The target is an antitoxin Xre/MbcA/ParS-like toxin-binding domain-containing protein from Pseudomonadota.

Target sequence: MTSNEDITSLTALVQRMVDESGNPQGFDARAWLDHWLVSAVPALGGRRPLDVLKEPAGLDLLRGVLLNAQSGTFS

Starting binder: SKTKKIKKVAEKIMKKMGPDNPKVKEIKKLFPPDEDDPPDSEFKAYLLIRAAKDDPELQELVEELRALLA

In silico complex, binder last:
């Protein structure tokens, strides 16, 4: 079950990622997230993040995908 | 347009980093192949600024990208 708490948690993560890199006044993290949730995401095998949130530990998986895109370490 | 300029500079950064660079691969995997929407282009740009932060060869492009996002 997708919950408002899950959406709020993901919005906060996206906002923090932008805050660390740029101007938060120019980016609407919630609007981006709403669009991303229904997009076919290659990191998810083409699944939509909204569908992934229905799975056990789906929130953790999405957080990991976002953090992997942010991580700048050698991998 | 501003979105087109952002996309152009971002492509230059990714090209200089290399298409096989793990950071570039992970960033690209986050977005649908069609990323014409302005919020996607801007979020991708923020991710690239962070990914290129410590590379002195990329700093002029990073500064250009920051100016476009301002």
């Amino acid at each position: 079950m997708t919950s408002n708490e899950d959406i709020t948690s993901l919005t906060a993560l996206v906002q923090r990622m932008v805050d660390e890199s740029g101007n938060p006044q120019g980016f609407d993290a919630r609007a981006w997230l709403d669009h991303w949730l229904v997009s076919a995401v290659p990191a998810l095998g083409g699944r939509r993040p909204l569908d992934v949130l229905k799975e056990p530990a789906g929130l953790d998986l999405l957080r990991g995908v976002l953090l992997n895109a942010q991580s700048g370490t050698f991998s | 347009s501003k979105t087109k300029k952002i996309k152009k500079v971002a492509e230059k950064i990714m090209k200089k980093m290399g298409p096989d660079n793990p950071k570039v691969k992970e960033i690209k995997k986050l977005f649908p192949p069609d990323e014409d929407d302005p919020p996607d282009s801007e979020f991708k740009a923020y991710l690239l600024i962070r990914a290129a932060k410590d590379d002195p060869e990329l700093q002029e492009l990073v500064e250009e990208l920051r100016a476009l996002l301002a």

Every structure and binding outcome here was predicted by computer rather than measured.

## Trial 1: positions 39 and 40

Let's begin with Pro39Leu and Asp40Ser, in the binder's third helix, which seemed to help predicted binding greatly. Proline had touched the target's Trp32, whereas leucine also reached Phe27 and Ala31, plausibly covering more of this hydrophobic patch. Serine kept aspartate's hydrogen bond to Trp32. The pair became the current lead.

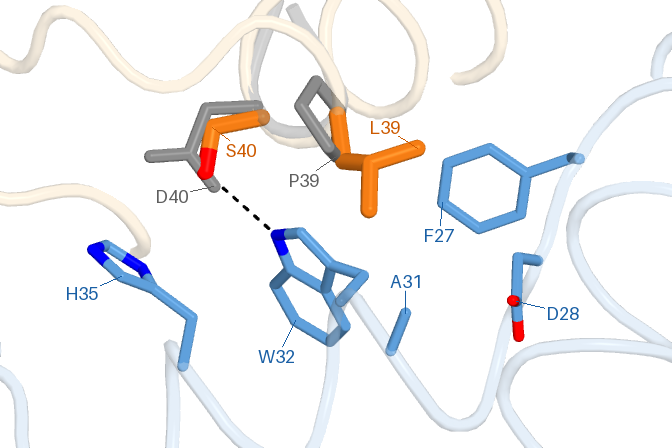
Pro39Leu and Asp40Ser beside the target's Phe27, Ala31 and Trp32, with old side chains gray, new ones orange and target residues blue. Each close-up shows one of several predicted models, with close polar atoms joined by dashes; the text counts only contacts that most of the models share.

## Trial 2: positions 30 and 32

For predicted binding, Leu30Tyr with Pro32Glu was severely detrimental. Leu30, in the binder's second helix, had nestled among the target's Trp36, Val65, Leu66 and Ala69, while the loop proline met Ser39. The mutant could not be placed reliably, so crowding by tyrosine was only a guess.

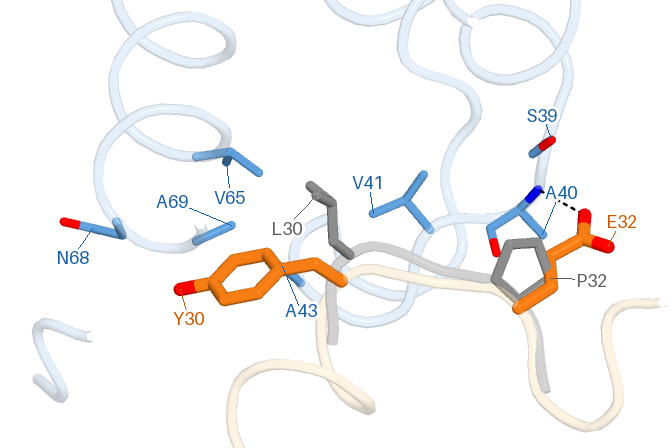
Leu30Tyr and Pro32Glu near the target's Ser39, Val65 and Ala69.

## Trial 3: positions 30 and 35

The computed verdict on Leu30Trp with Glu35Ala was sharply reduced binding. Tryptophan traded the target's Leu66 and Ala69 for Val41, Ala43 and Leu44, and the binder shifted, suggesting the ring was too large for leucine's place. Alanine, in the loop, lost glutamate's hydrogen bond to the target's His35.

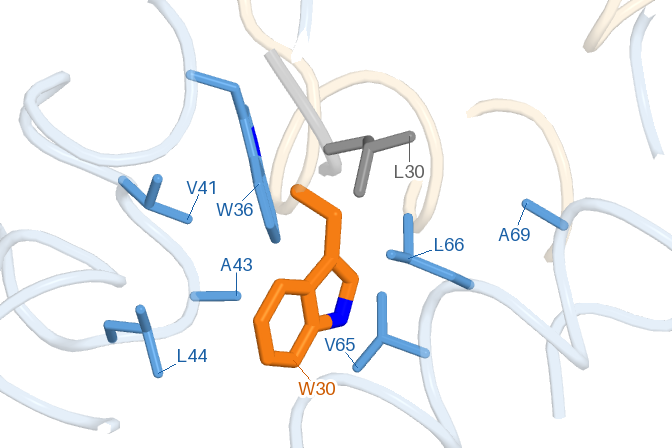
Leu30Trp with the target's Trp36, Val41, Leu44 and Val65.

## Trial 4: positions 32, 39 and 50

Together, Pro32Glu, Leu39His and Arg50Glu had essentially no predicted effect, and the current lead stayed. Histidine held the target's Ala31 and Trp32 but missed Phe27. Both glutamates merely grazed the target, and Arg50's salt bridge to its Glu20 vanished. Seeing Pro32Glu tolerated here made Leu30Tyr the likelier culprit earlier.

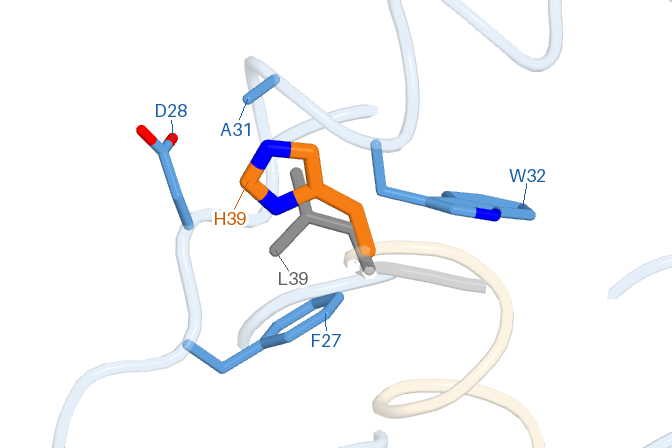
Leu39His beside the target's Phe27, Ala31 and Trp32.

## Trial 5: positions 43 and 50

Phe43Trp with Arg50Leu, both in the third helix, was classed as strongly affinity-reducing in the prediction. Tryptophan met the same target residues as phenylalanine: Val14, Met17, Val18, Phe27 and Trp32. Leucine lay against the target's Glu20 without a salt bridge, and the binder's Tyr46 lost its backbone hydrogen bond to Ser21. Perhaps the larger ring disturbed the helix's seating.

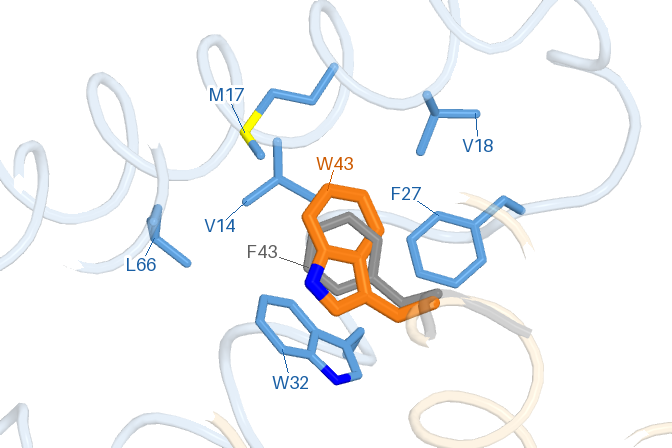
Phe43Trp among the target's Val14, Met17, Val18, Phe27 and Trp32.

## Trial 6: positions 26, 32 and 47

The combination of Glu26Leu, Pro32Arg and Leu47Phe seemed to hurt predicted binding badly. The original residues had touched the target at Asn68 and Gly72, at Ser39, and at Ala69, respectively. With no trustworthy arrangement for the mutant, we could not apportion blame.

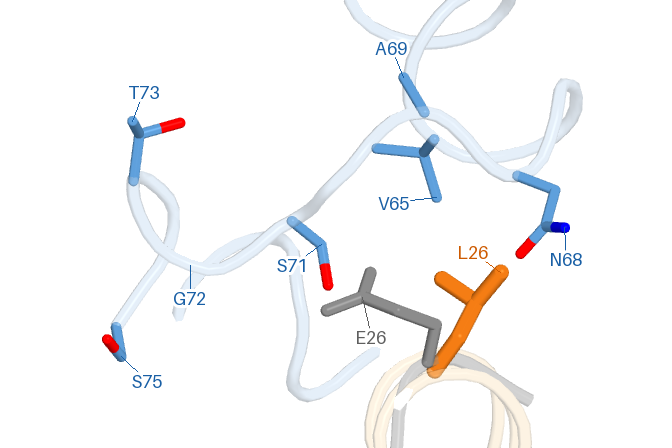
Glu26Leu near the target's Asn68 and Gly72.

## Trial 7: positions 29 and 37

For modelled binding, Lys29Val with Asp37Leu was neutral, and neither was kept. Valine added contact with the target's Pro42 and retained lysine's hydrogen bond to Ala43, which joined the two backbones and so needed no particular side chain. Leucine, like aspartate, rested against the target's His35.

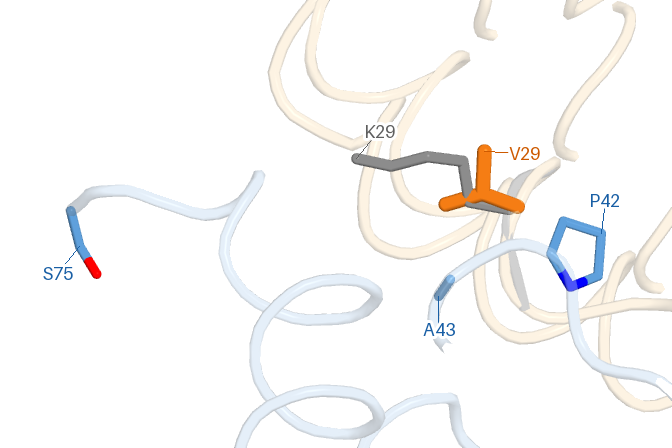
Lys29Val beside the target's Pro42 and Ala43.

## Trial 8: positions 35 and 40

The verdict on Glu35Val with Ser40Asn was reduced predicted binding. Asparagine preserved serine's hydrogen bond to the target's Trp32. Valine's side chain, however, could not hydrogen-bond to the target's His35, and the binder's Asp37 also left that histidine, a plausible source of the loss.

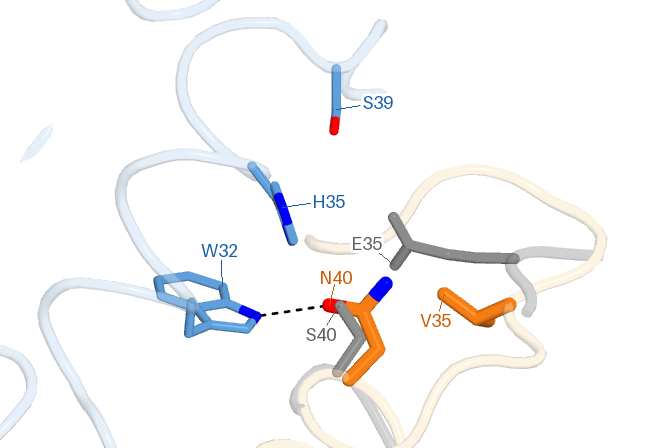
Ser40Asn and Glu35Val near the target's Trp32 and His35.

## Trial 9: positions 22 and 43

Pro22Gln with Phe43Ile was predicted to be highly unfavorable. Neither residue at binder position 22 engaged the target consistently. Isoleucine failed to reach the target's Val14 and Val18, so it probably underfilled the hydrophobic site that phenylalanine had occupied.

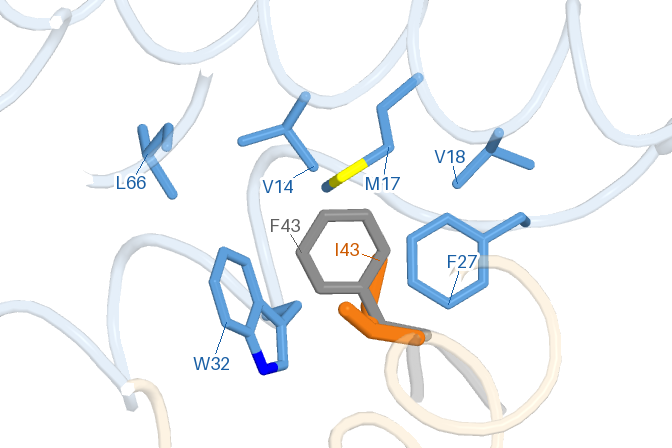
Phe43Ile with the target's Val14, Met17, Val18, Phe27 and Trp32.

## Trial 10: positions 35 and 50

The prediction classed Glu35Asp with Arg50Phe as affinity-enhancing. The shorter aspartate kept the hydrogen bond to the target's His35 and now also lay against it. Phenylalanine exchanged the salt bridge for a broad ring against the target's Glu20 and Gln70. Either closer fit might have helped, and both mutations entered the current lead.

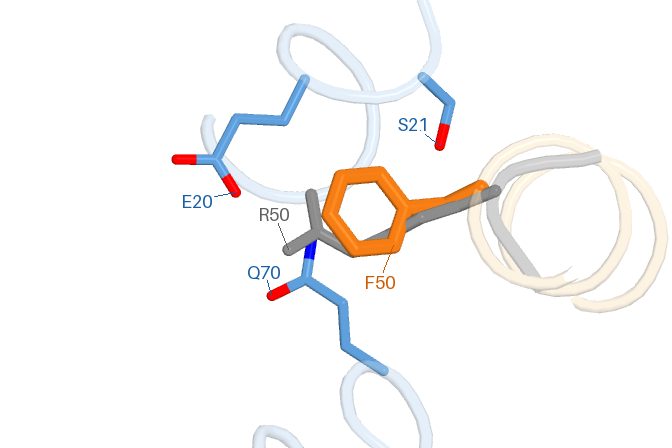
Arg50Phe beside the target's Glu20, Ser21 and Gln70.

## Trial 11: positions 26 and 66

Glu26Ala with Arg66Lys seemed to do little to predicted binding, so the current lead stood. Alanine touched the target's Asn68 instead of Gly72. Lysine, in the fourth helix, dropped arginine's hydrogen bond to the target's Ser21 backbone, which was apparently dispensable here.

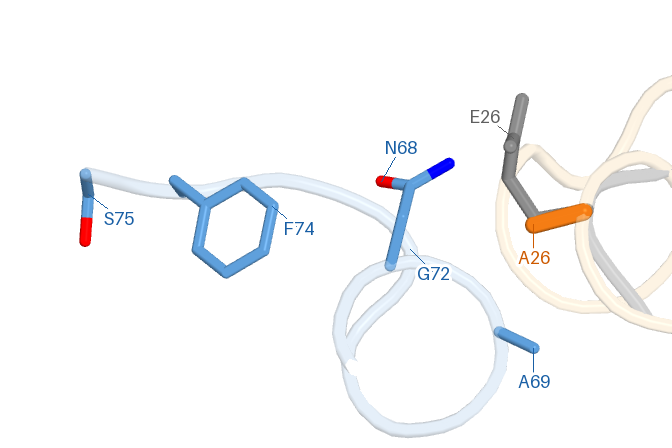
Glu26Ala near the target's Asn68 and Gly72.

## Trial 12: positions 50 and 66

For computed binding, Phe50Leu with Arg66Gln was detrimental. Leucine swapped the target's Gln70 for Ser21, while glutamine lost arginine's bond to Ser21. As in the earlier Leu50 design, the binder's Tyr46 also lost its backbone bond to Ser21, hinting that leucine sat poorly there.

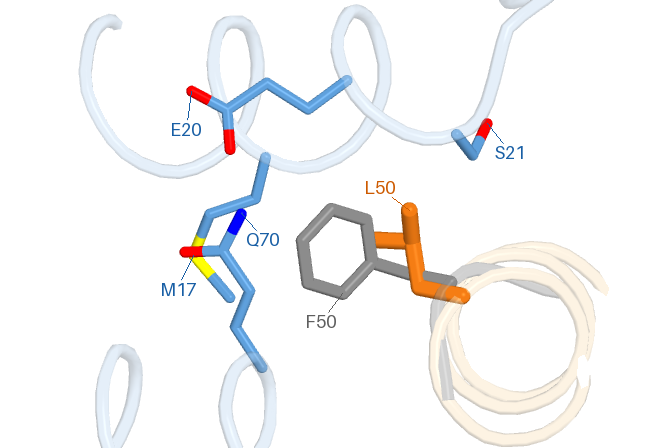
Phe50Leu beside the target's Glu20, Ser21 and Gln70.

## Trial 13: positions 37, 41 and 46

The predicted verdict on Asp37Ser, Ser41Ala and Tyr46Arg was improved binding. Serine stayed against the target's His35, and position 41 remained out of regular contact. Arginine kept tyrosine's contacts with the target's Val18, Ser21 and Phe27, but replaced the Ser21 hydrogen bond with bonds to the backbone of Asn23 and Gln25. The binder's Arg66 also bonded to Asn23. Exposed loop carbonyls suit arginine's donors, which may explain the gain. All three joined the current lead.

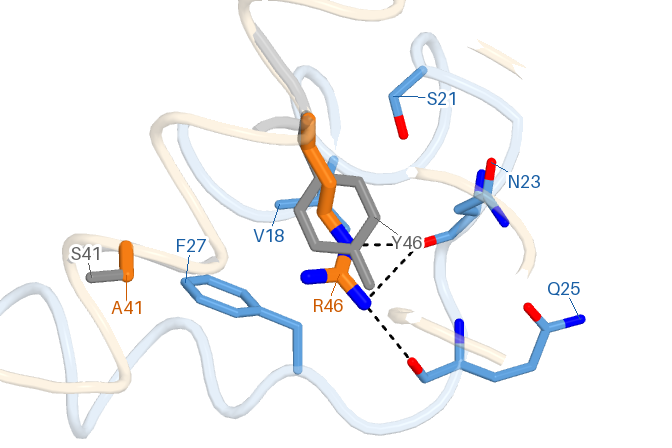
Tyr46Arg and Ser41Ala with the target's Val18, Ser21, Asn23, Gln25 and Phe27.

## Trial 14: positions 35 and 42

Asp35Glu with Glu42Ile was modelled as very unfavorable. Glutamate still hydrogen-bonded to the target's His35 but no longer lay against it, and isoleucine simply inherited contact with Phe27. The binder's Ser37 and Arg66 lost His35 and Asn23, respectively, suggesting a looser fit in both regions.

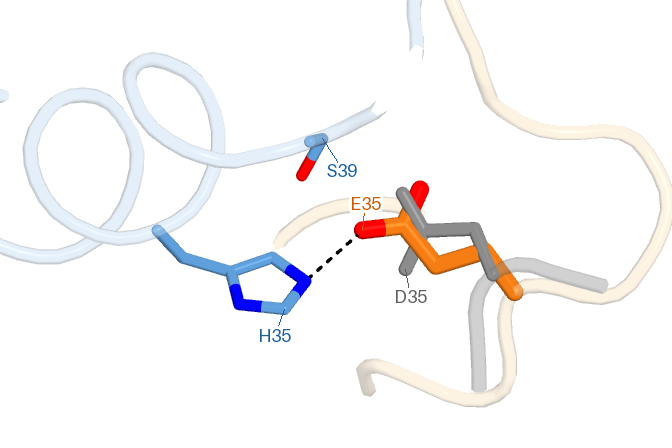
Asp35Glu near the target's His35 and Ser39.

## Trial 15: positions 32 and 42

Pro32Tyr with Glu42Tyr fell among the strongly affinity-reducing predictions. Tyr32 added the target's His35 to proline's Ser39 contact, and Tyr42 still met the target's Phe27. These contacts did not explain the drop.

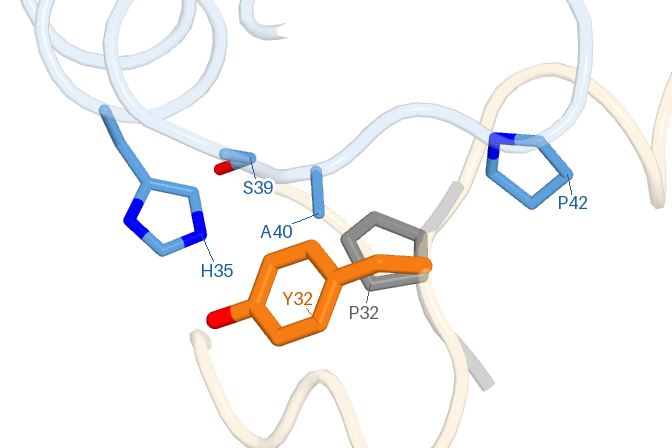
Pro32Tyr beside the target's His35 and Ser39.

## Trial 16: positions 26 and 35

The Glu26Phe and Asp35Pro change seemed to hurt predicted binding. Phenylalanine kept the target's Asn68 and Gly72 but lost Thr73. Proline gave up the target's His35 and the binder's Ser37 followed, again suggesting that this histidine wanted a polar partner.

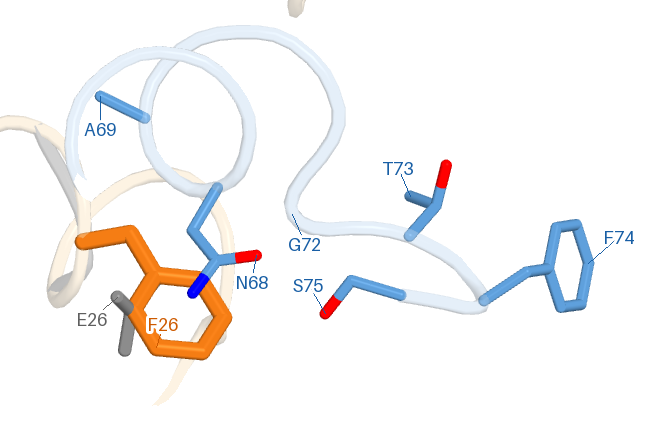
Glu26Phe near the target's Asn68, Gly72 and Thr73.

## Trial 17: positions 40 and 42

For predicted binding, Ser40Leu with Glu42Leu was heavily detrimental. Leu40 touched the target's Trp32 and His35 but could not replace serine's hydrogen bond, and the binder's Phe31 lost Trp32, perhaps through crowding. Leu42 retained the target's Phe27, yet this was another steep fall accompanying the removal of Glu42.

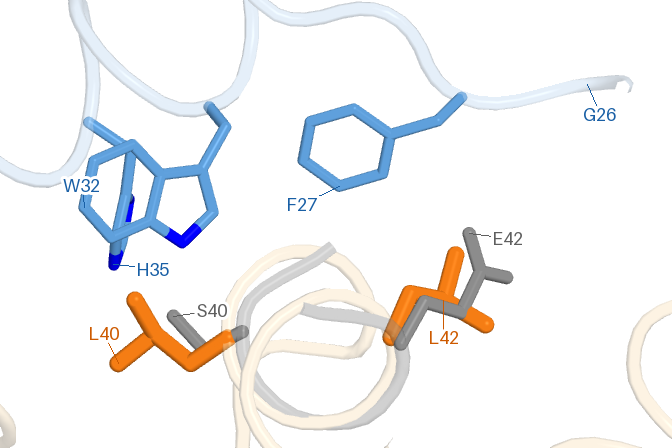
Ser40Leu and Glu42Leu with the target's Phe27, Trp32 and His35.

## Trial 18: positions 35 and 43

The modelled verdict on Asp35Leu with Phe43Ser was greatly reduced binding. No dependable complex emerged. Presumably, removing both the polar partner of the target's His35 and the ring filling its hydrophobic site left too little to hold on with.

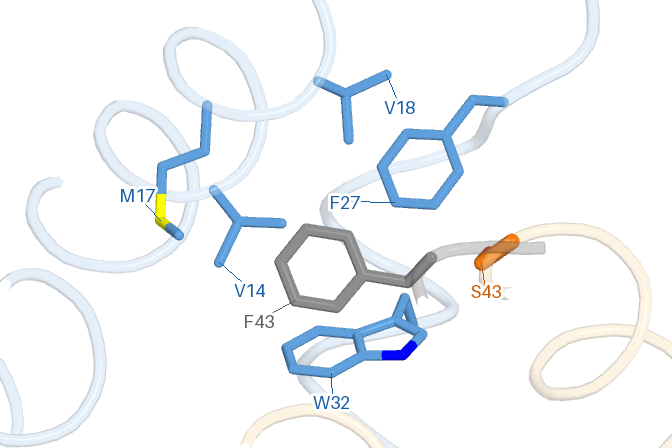
Phe43Ser with the target's Val14, Met17, Val18, Phe27 and Trp32.

## Trial 19: positions 27, 32 and 39

Ile27Ser, Pro32Trp and Leu39Ile were together predicted to be deeply unfavorable. Position 27 only brushed the target's Ala69 either way, and Ile39 kept leucine's partners. Tryptophan left the target's Ser39 for Ala40 and Pro42, while the binder's Ser40 lost its hydrogen bond to Trp32. A rearranged binder loop was one possible cause.

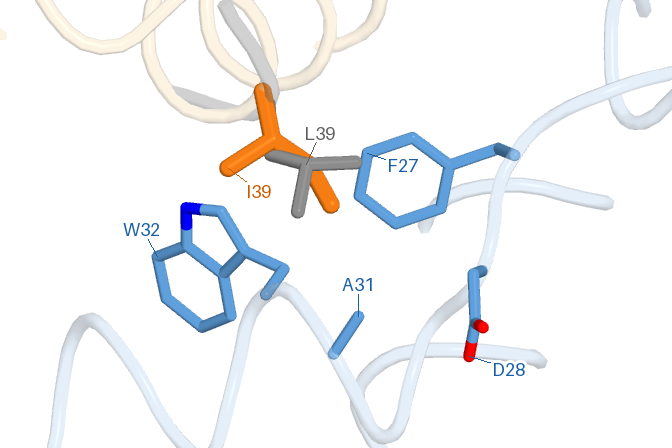
Leu39Ile beside the target's Phe27, Ala31 and Trp32.

## What this target wants

The best design came from trial 13, carrying Glu35Asp, Asp37Ser, Pro39Leu, Asp40Ser, Ser41Ala, Tyr46Arg and Arg50Phe. Its interface was modelled with confidence, and its predicted binding far exceeded that of the starting binder.

Final binder: SKTKKIKKVAEKIMKKMGPDNPKVKEIKKLFPPDDDSPLSAEFKARLLIFAAKDDPELQELVEELRALLA

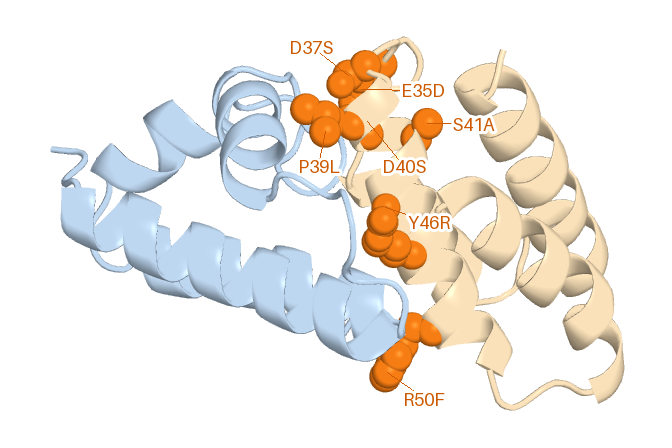
The final complex, with the target pale blue, the binder pale orange and side chains that differ from the start as orange spheres.

So what should we take away? Mutations always came in groups, so each preference is an inference. The predictions favored hydrophobic anchors of the right size: the binder's Leu30 against the target's Trp36, Val65, Leu66 and Ala69, and its Phe43 against Val14, Met17, Val18, Phe27 and Trp32. The binder's Leu39 extended that cover, and Phe50 suited the surface formed by the target's Glu20 and Gln70.

Around those anchors, they favored polar partners: aspartate at binder position 35 for the target's His35, serine at 40 for its Trp32, and arginine at 46 for its Asn23 and Gln25 backbone, supported by the binder's Arg66.

They disfavored aromatics at binder position 30, either larger or smaller residues at 43, leucine at 50, and nonpolar residues at 35. Designs with bulky residues at 32, or without Glu42, also fared poorly in the predictions, even when their contacts looked intact.